Fitting a minibinder to a bacterial acetyltransferase domain

An arginine sits on a short helix of the N-acetyltransferase domain of amino-acid acetyltransferase from Pseudomonas fluorescens. Like any arginine, it combines a long, partly greasy stem with a positively charged tip, and its surroundings include a beta strand, a second helix and an extended loop. This domain was the target for an 88-residue minibinder, altered by a script in steps, each made on the best design so far, the current lead. All the structures and binding outcomes here were computed by a structure prediction model, and none was measured in an experiment.

The target sequence: ELVREAAIEDVGGLLDLISPLEEQGILVRRSREVLEREIEQFSVVEREGMIIACAALYQIADSDAGELACLAVNPEYRHGARGDVLLERIQTRARAQGLKTLFVLTTRTAHWFRERGFVPSSVDRLPSARASLYNYQRNS

The starting binder: MSYEEVARELGEVLRKMPGLRREFFSDKGGELLVLRLAELKSPDERRLAKLINEAIDHMRKSPEAREYFRRFAERMKRELGVEIVIEV

Predicted structure:
């Protein structure tokens, strides 16, 4: 089992992992084209050639904030600490990029994040460009 | 902890953080959550995050706690210059 940065060859495996969650409305839908464009933002857990977990880190332009997004773990592998491993990797990447804050949007896992030091916040703490996108998604 | 004890400990921690101007005690915006990365190793930041979450939990359960934290927020603005925005 290997924790590593994603590469373009992983896009298919990422789609296999996240598509069921997108169909359930748990994750925001991402096309193959979006994943290909953004693949360098992803970290993955690989086991025997299969992507069993992932998370993405997006730095917002002209900001010291980053977004943790698309945190997913294959249900058959949720008894381990793969979410924690990915969260720590994303935090390390964020610190290396000089980010001061990390935010996440979640509807179903807020408790998990609060146990790990995240606190609830409001839209006016988001960078302006991201706040506009967030409000659009919530209102549409 | 009782919400009175939570508020007392919040005051103690906030006094140790003179650079903090504004803090959100909010469960609005859906499930928007924030982590301060540069302060992950600070015991005071970890304690602050824990206490904020406890305060929010109390305010969700109790109108008395909501009023208590509203008054607490007024005290922190007056005494420390810290703006606590409550959205619970």
């Amino acid at each position: 089992e290997l924790v590593r940065e994603a590469a373009i060859e992983d896009v298919g495996g990422l789609l296999d992992l996240i598509s069921p969650l997108e169909e359930q409305g748990i994750l925001v839908r991402r096309s193959r084209e979006v994943l290909e464009r953004e693949i360098e933002q992803f970290s993955v857990v690989e086991r025997e050639g299969m992507i069993i977990a992932c998370a993405a880190l997006y730095q917002i332009a002209d900001s010291d904030a980053g977004e943790l997004a698309c945190l997913a773990v294959n249900p058959e592998y949720r008894h381990g600490a793969r979410g924690d491993v990915l969260l720590e990797r994303i935090q390390t990447r964020a610190r290396a990029q000089g980010l001061k804050t990390l935010f996440v949007l979640t509807t179903r896992t807020a408790h998990w994040f609060r146990e790990r030091g995240f606190v609830p916040s409001s839209v006016d703490r988001l960078p302006s460009a991201r706040a506009s996108l967030y409000n659009y998604q919530r209102n549409s | 902890m009782s919400y009175e004890e939570v508020a007392r400990e919040l005051g103690e921690v906030l006094r140790k953080m003179p650079g903090l101007r504004r803090e959100f005690f909010s469960d609005k915006g859906g499930e928007l959550l924030v982590l301060r990365l540069a302060e992950l190793k600070s015991p005071d930041e970890r304690r602050l995050a824990k206490l904020i979450n406890e305060a929010i939990d109390h305010m969700r359960k109790s109108p008395e706690a909501r009023e208590y934290f509203r008054r607490f927020a007024e005290r922190m603005k007056r005494e420390l210059g810290v703006e606590i925005v409550i959205e619970v």

Step 1 made the substitution E39L in a binder loop, and the design was predicted to bind far more tightly. The starting binder could not be placed on the target with any confidence. Now L39 nestled among target residues Q91, A94, L99, K100 and T101, while its backbone hydrogen bonded to R95 and to the backbone of K100. Alanine, leucine and the stem of a lysine offer a largely nonpolar surface, which probably suited leucine better than a charged glutamate. This design became the current lead.

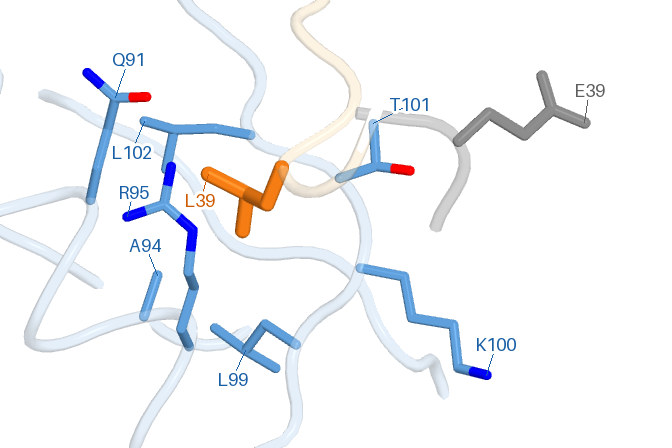
E39L beside target Q91, A94, L99 and K100, with the old binder laid onto the new pose, the old side chain in gray, the new one in orange and target residues in blue. Here and below, any dashes link polar atoms that lie close in one sampled model; the description keeps to bonds found in a majority of the models.

Step 2 combined V34Y and A38R, on the binder's second strand, with L39S. The modelled interaction got much weaker. Serine lost the leucine's contacts and only grazed target R95, which now hydrogen bonded to the backbone of binder R38. V34 had made a backbone hydrogen bond with target S121, whereas Y34 paired with V119, suggesting that the strand had slipped. Losing the leucine was a plausible cause, though the three substitutions could not be separated. None was kept.

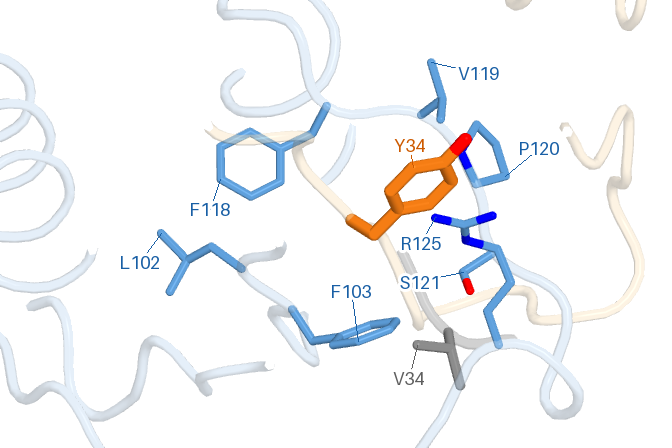
V34Y with target F103, V119, P120, S121 and R125, the old binder laid onto the new pose.

Step 3 brought in G30Y, L35M and L37V, which together were predicted to diminish binding sharply. In the loop, Y30 found no lasting contact. On the second strand, M35 retained the leucine's contacts and also reached target T106 and R114. V37 kept its backbone bond to target L102 and still touched F118, but no longer reached Q91 or G117. The shorter side chain may have left a gap, although it was not tested alone. The lead was unchanged.

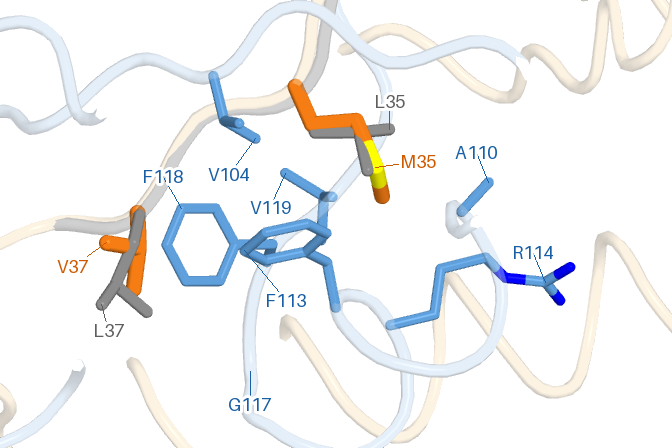
L35M and L37V among target V104, F113, R114, G117 and F118.

With L40N alone, step 4 was predicted to bind much worse. This loop leucine had no consistent contact with the target, while the asparagine lay against target R95. Farther away, binder L32 took over from F24 in touching target S122. These small changes did not explain so large a loss, and the variant was dropped.

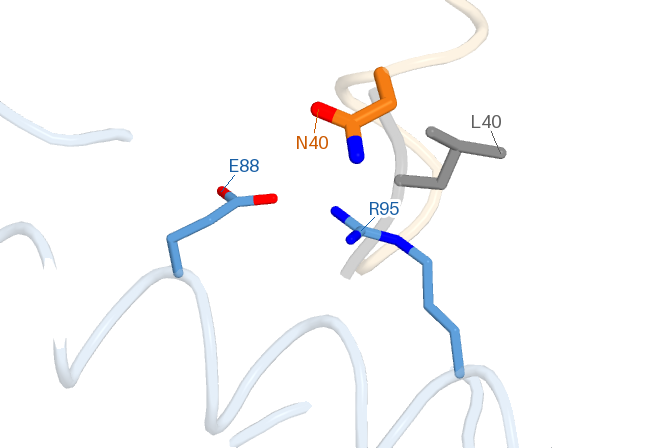
L40N near target E88 and R95, the old binder laid onto the new pose.

Step 5 made I56A in the binder's second helix, and predicted binding became far weaker. Isoleucine had rested against target P120 and R114, the arginine on the short helix. Alanine reached neither, and a new contact between binder L32 and target Y134 evidently did not compensate. The position seemed to need enough nonpolar bulk to meet the proline ring and the arginine's stem, and I56 stayed.

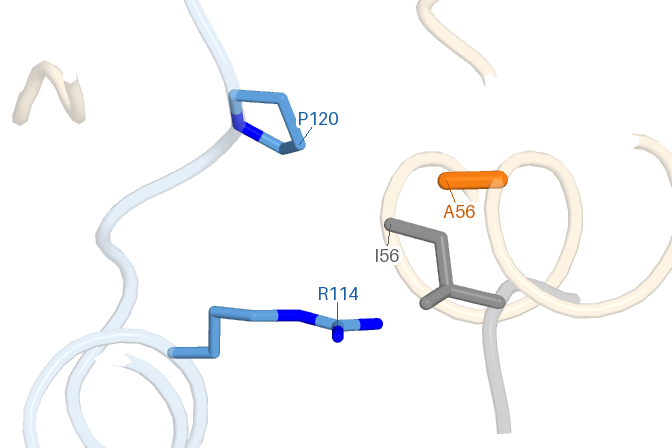
I56A opposite target R114 and P120.

In step 6, L35Y weakened the modelled interaction greatly. Leucine had sat in a mostly hydrophobic pocket formed by target V104, A110, F113, F118, V119 and P120. Tyrosine preserved the backbone bond to V104 but lost the side-chain packing with V104 and F113, touching T106 and R114 instead. Its rigid ring and hydroxyl were probably a poor fit for that part of the pocket. The lead kept its leucine.

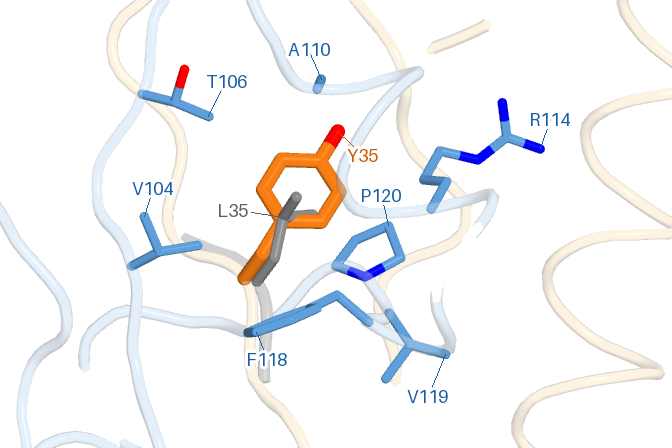
L35Y with target V104, T106, A110, R114 and F118.

Step 7 joined F24Y, L32P and L40N, and the result was predicted to bind far better. On the binder's first strand, Y24 lay against target P120, S121 and S122, just as phenylalanine had. P32 only brushed target L105, T106 and T107, where leucine had packed, and N40 made glancing contact with R95. Binder L35 gained target T106, while V34 lost its packing with F103 and S121.

These contacts offered no clear reason for the gain. Proline restricts the backbone and might have steadied the loop leading into the second strand, but no single substitution could be credited. L40N had been harmful alone, so either its effect depended on its companions or they outweighed it. All three joined E39L in the current lead.

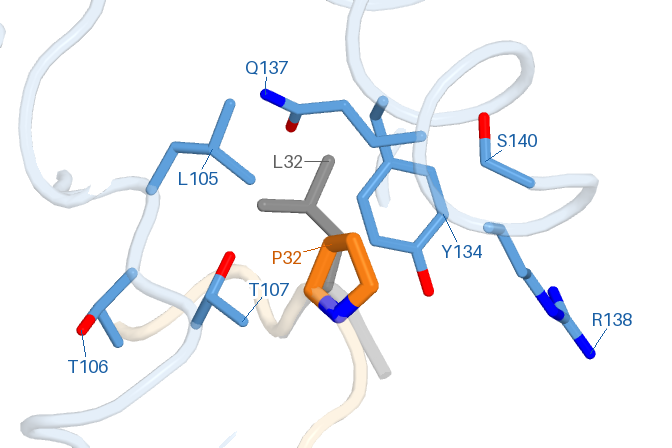
L32P near target L105, T106, T107 and Y134.

Step 8 tried L35Y on this new lead, and it was predicted to bind much more weakly. As before, tyrosine held the backbone bond but traded packing with target V104 and F113 for contact with R114. New hydrogen bonds elsewhere, from binder Y24 to target S122 and from the P32 backbone to target Y134, did not rescue it. The same result on two backgrounds strengthened the inference that tyrosine fitted this pocket badly, and L35 remained.

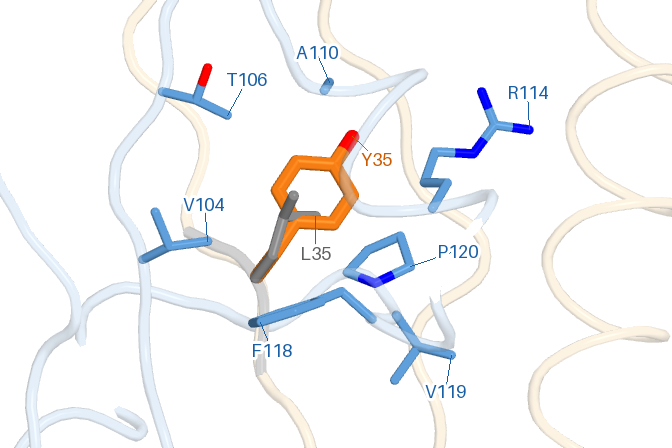
L35Y surrounded by target V104, A110, R114, F118 and P120.

E31F, P32L and N53S made up step 9, which was predicted to bind far worse and was discarded. The model could no longer settle on a placement, so there were no new contacts to read. In the lead, loop residues E31 and P32 had only skimmed the target, but N53 on the second helix had hydrogen bonded to the side chain of target R114 and to the backbone of R114 and F118. Serine may have been too short to maintain that network, though the loop changes could also have contributed.

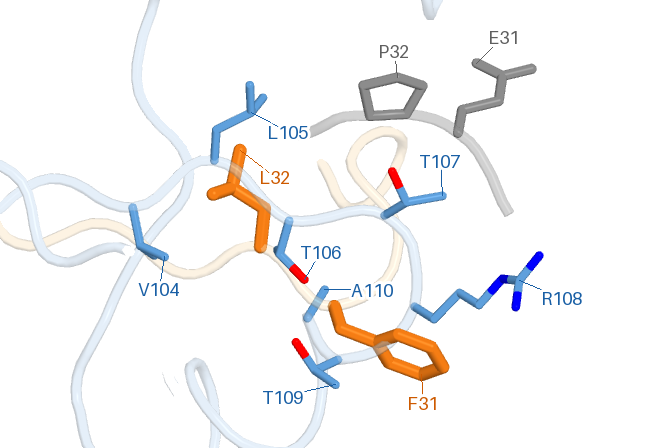
P32L and E31F near target L105, T106 and T107, the variant laid onto the earlier design's pose.

Step 10 introduced V34I, L35R and N53D. The modelled interaction became much weaker, again with no reliable placement, and the lead stood. V34 had touched target V123 and L126, and isoleucine was a mild change there. The other two were chemically harsher. In the lead's arrangement, R35 would have put a charge into the hydrophobic pocket, and D53 would have lacked the amide group that lets asparagine donate hydrogen bonds to backbone carbonyls. Either could have accounted for the loss.

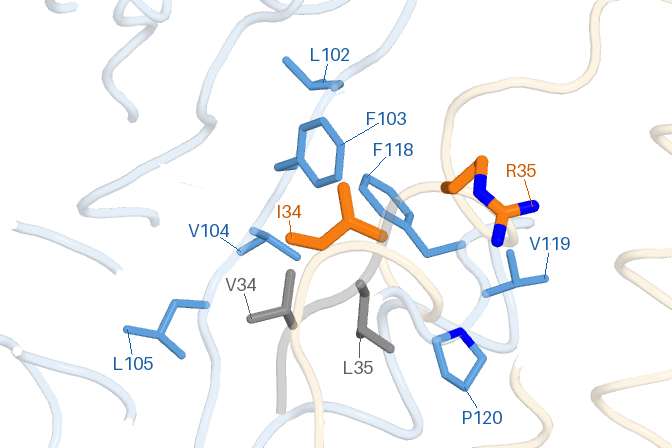
L35R and V34I beside target F103, V104, F118 and V119, the variant laid onto the earlier design's pose.

Step 11, with E31K, L39Q and D57W, was predicted to diminish binding by a wide margin. K31 stayed at the fringe of the interface, like the glutamate before it. Q39 kept the backbone hydrogen bonds but lost packing with target A94, R95, L99 and T101. On the second helix, D57 had formed a salt bridge with target R114, whereas tryptophan found no stable partner. Binder N53 and I56 also lost contacts with that arginine, although S26 and D27 gained some. Both regions may have contributed, and nothing was carried forward.

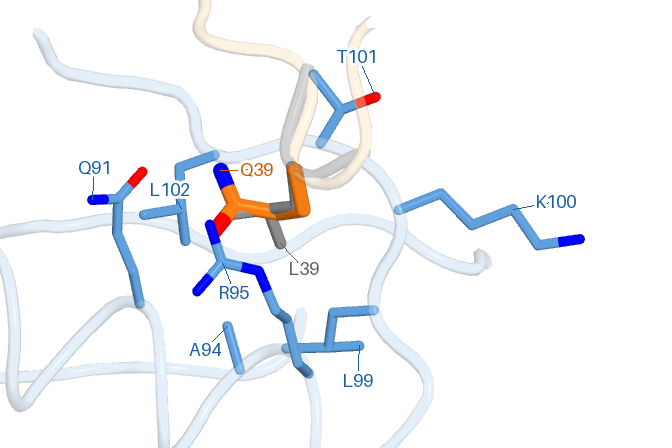
L39Q among target Q91, A94, R95, L99 and K100.

Step 12 changed only D57R, and the design was predicted to bind far more weakly. The salt bridge with target R114 disappeared, R57 made no sustained contact, and nearby binder N53 lost hydrogen bonds to R114. Placing a positive charge opposite the target's arginine probably unsettled the surrounding network as well as removing an attraction. The aspartate was retained.

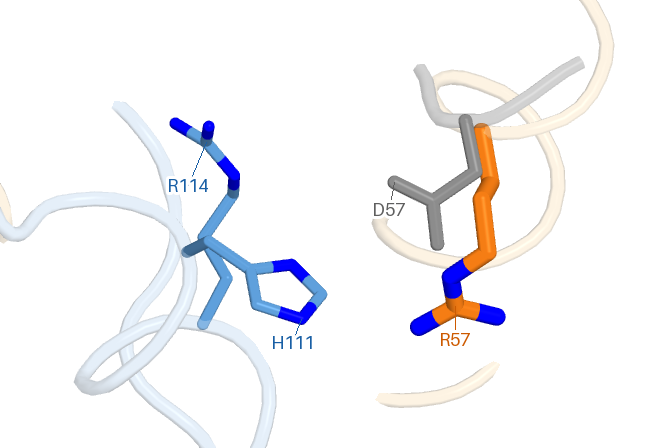
D57R opposite target H111 and R114.

For step 13 the substitutions were Y24F, L37K and Y68F, and the modelled interaction weakened substantially. K37 kept the backbone bond to target L102 and added hydrogen bonds to Q91 and the backbone of R116, but lost the leucine's packing against Q91. The new bonds may not have repaid the cost of drawing a charge out of water. F24 lost steady contact with the target, even though phenylalanine had touched it in an earlier lead, and position 68 on the third helix had none either way. The cause remained uncertain, and the set was dropped.

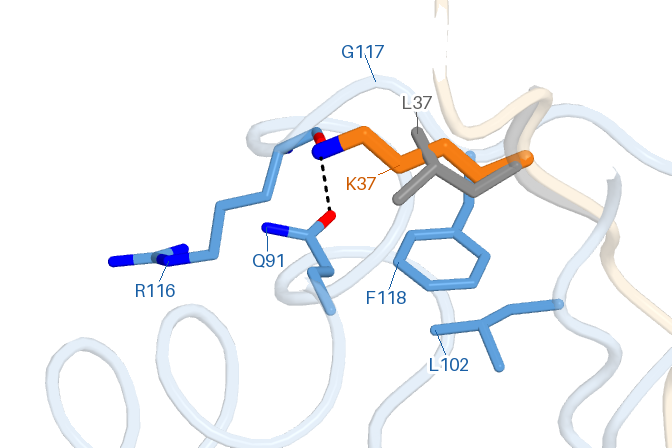
L37K with target Q91, L102, R116, G117 and F118.

Step 14 made I56L and was predicted to bind worse, though the drop was less severe than alanine's had been. Leucine still touched target P120 but not R114, and binder Y24 shifted from target P120, S121 and S122 to R125. Leucine and isoleucine are the same size and differ in where they branch, so shape appeared to matter here along with bulk. The lead kept I56.

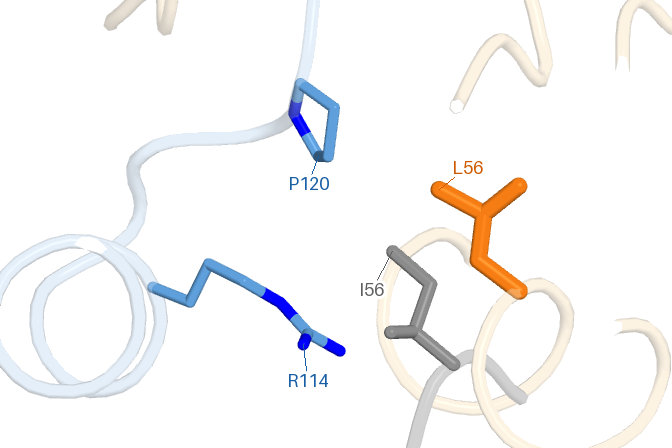
I56L beside target R114 and P120.

In step 15, D57Q gave much weaker predicted binding and was not kept. Glutamine made no lasting contact in place of the salt bridge to target R114, and the binder's first strand shifted, with Y24 and S26 leaving target P120. Since a neutral side chain also fared badly, repulsion alone was unlikely to explain the D57R result. The negative charge itself seemed to be valuable.

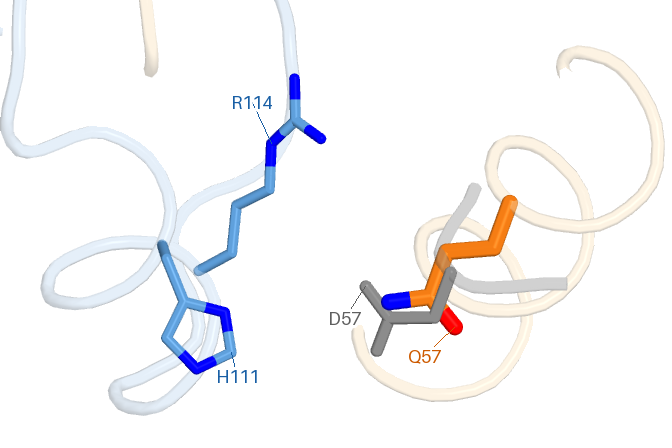
D57Q near target H111 and R114.

Step 16 combined E31G, L33H and R36V, and this design was predicted to bind far worse. G31 lost the glutamate's faint contacts, while H33 kept the backbone bond to target T106 and added contact with A110. V36 preserved the backbone bond to target V119 and removed a positive charge near R125, but gave up the arginine's packing against F103, V119 and S121. That packing may have outweighed the charge clash, or glycine may have loosened the loop. The lead stayed as it was.

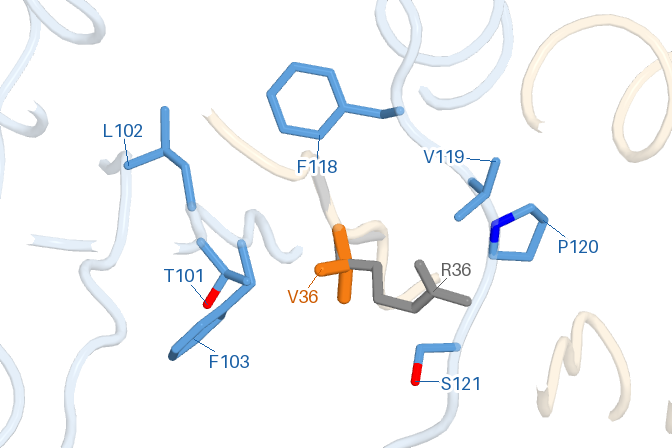
R36V with target F103, V119, P120 and S121.

The best design was the one from step 7, carrying F24Y, L32P, E39L and L40N. It had a confidently modelled interface and was predicted to bind far better than the start.

Its sequence: MSYEEVARELGEVLRKMPGLRREYFSDKGGEPLVLRLALNKSPDERRLAKLINEAIDHMRKSPEAREYFRRFAERMKRELGVEIVIEV

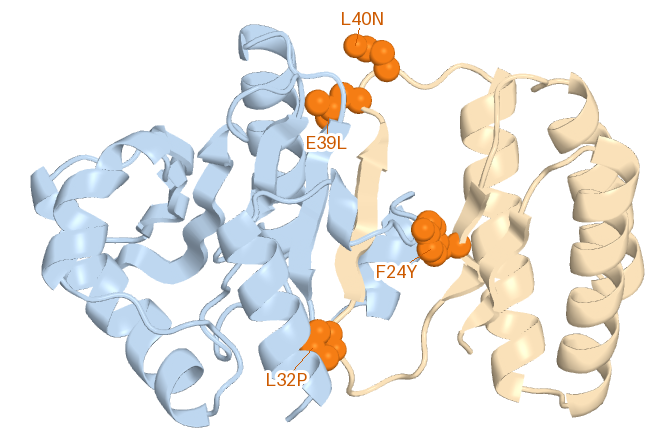
The whole final complex, with the target in pale blue, the binder in pale orange and the side chains of F24Y, L32P, E39L and L40N as orange spheres.

The predictions favored a binder whose second strand, from position 33 to 37, made backbone hydrogen bonds with target L102, V104 and T106 on one side and V119 and S121 on the other. Leucine suited binder position 35, in the pocket by target F113 and F118, and position 39, against A94 and L99. Leucine at 37 and a long side chain at 36 also looked useful, though that evidence came only from combined substitutions, as did the support for Y24, P32 and N40 as a set.

Around target R114, the predictions favored a negatively charged aspartate at binder position 57, isoleucine at 56 and, less certainly, a hydrogen-bonding asparagine at 53. They argued against tyrosine at 35, a smaller or differently branched side chain at 56, and a neutral or positive one at 57. Designs with a polar residue at 39 or a charge at 35 or 37 also fared poorly. Extra hydrogen bonds elsewhere did not make up for lost nonpolar packing at these positions in the model.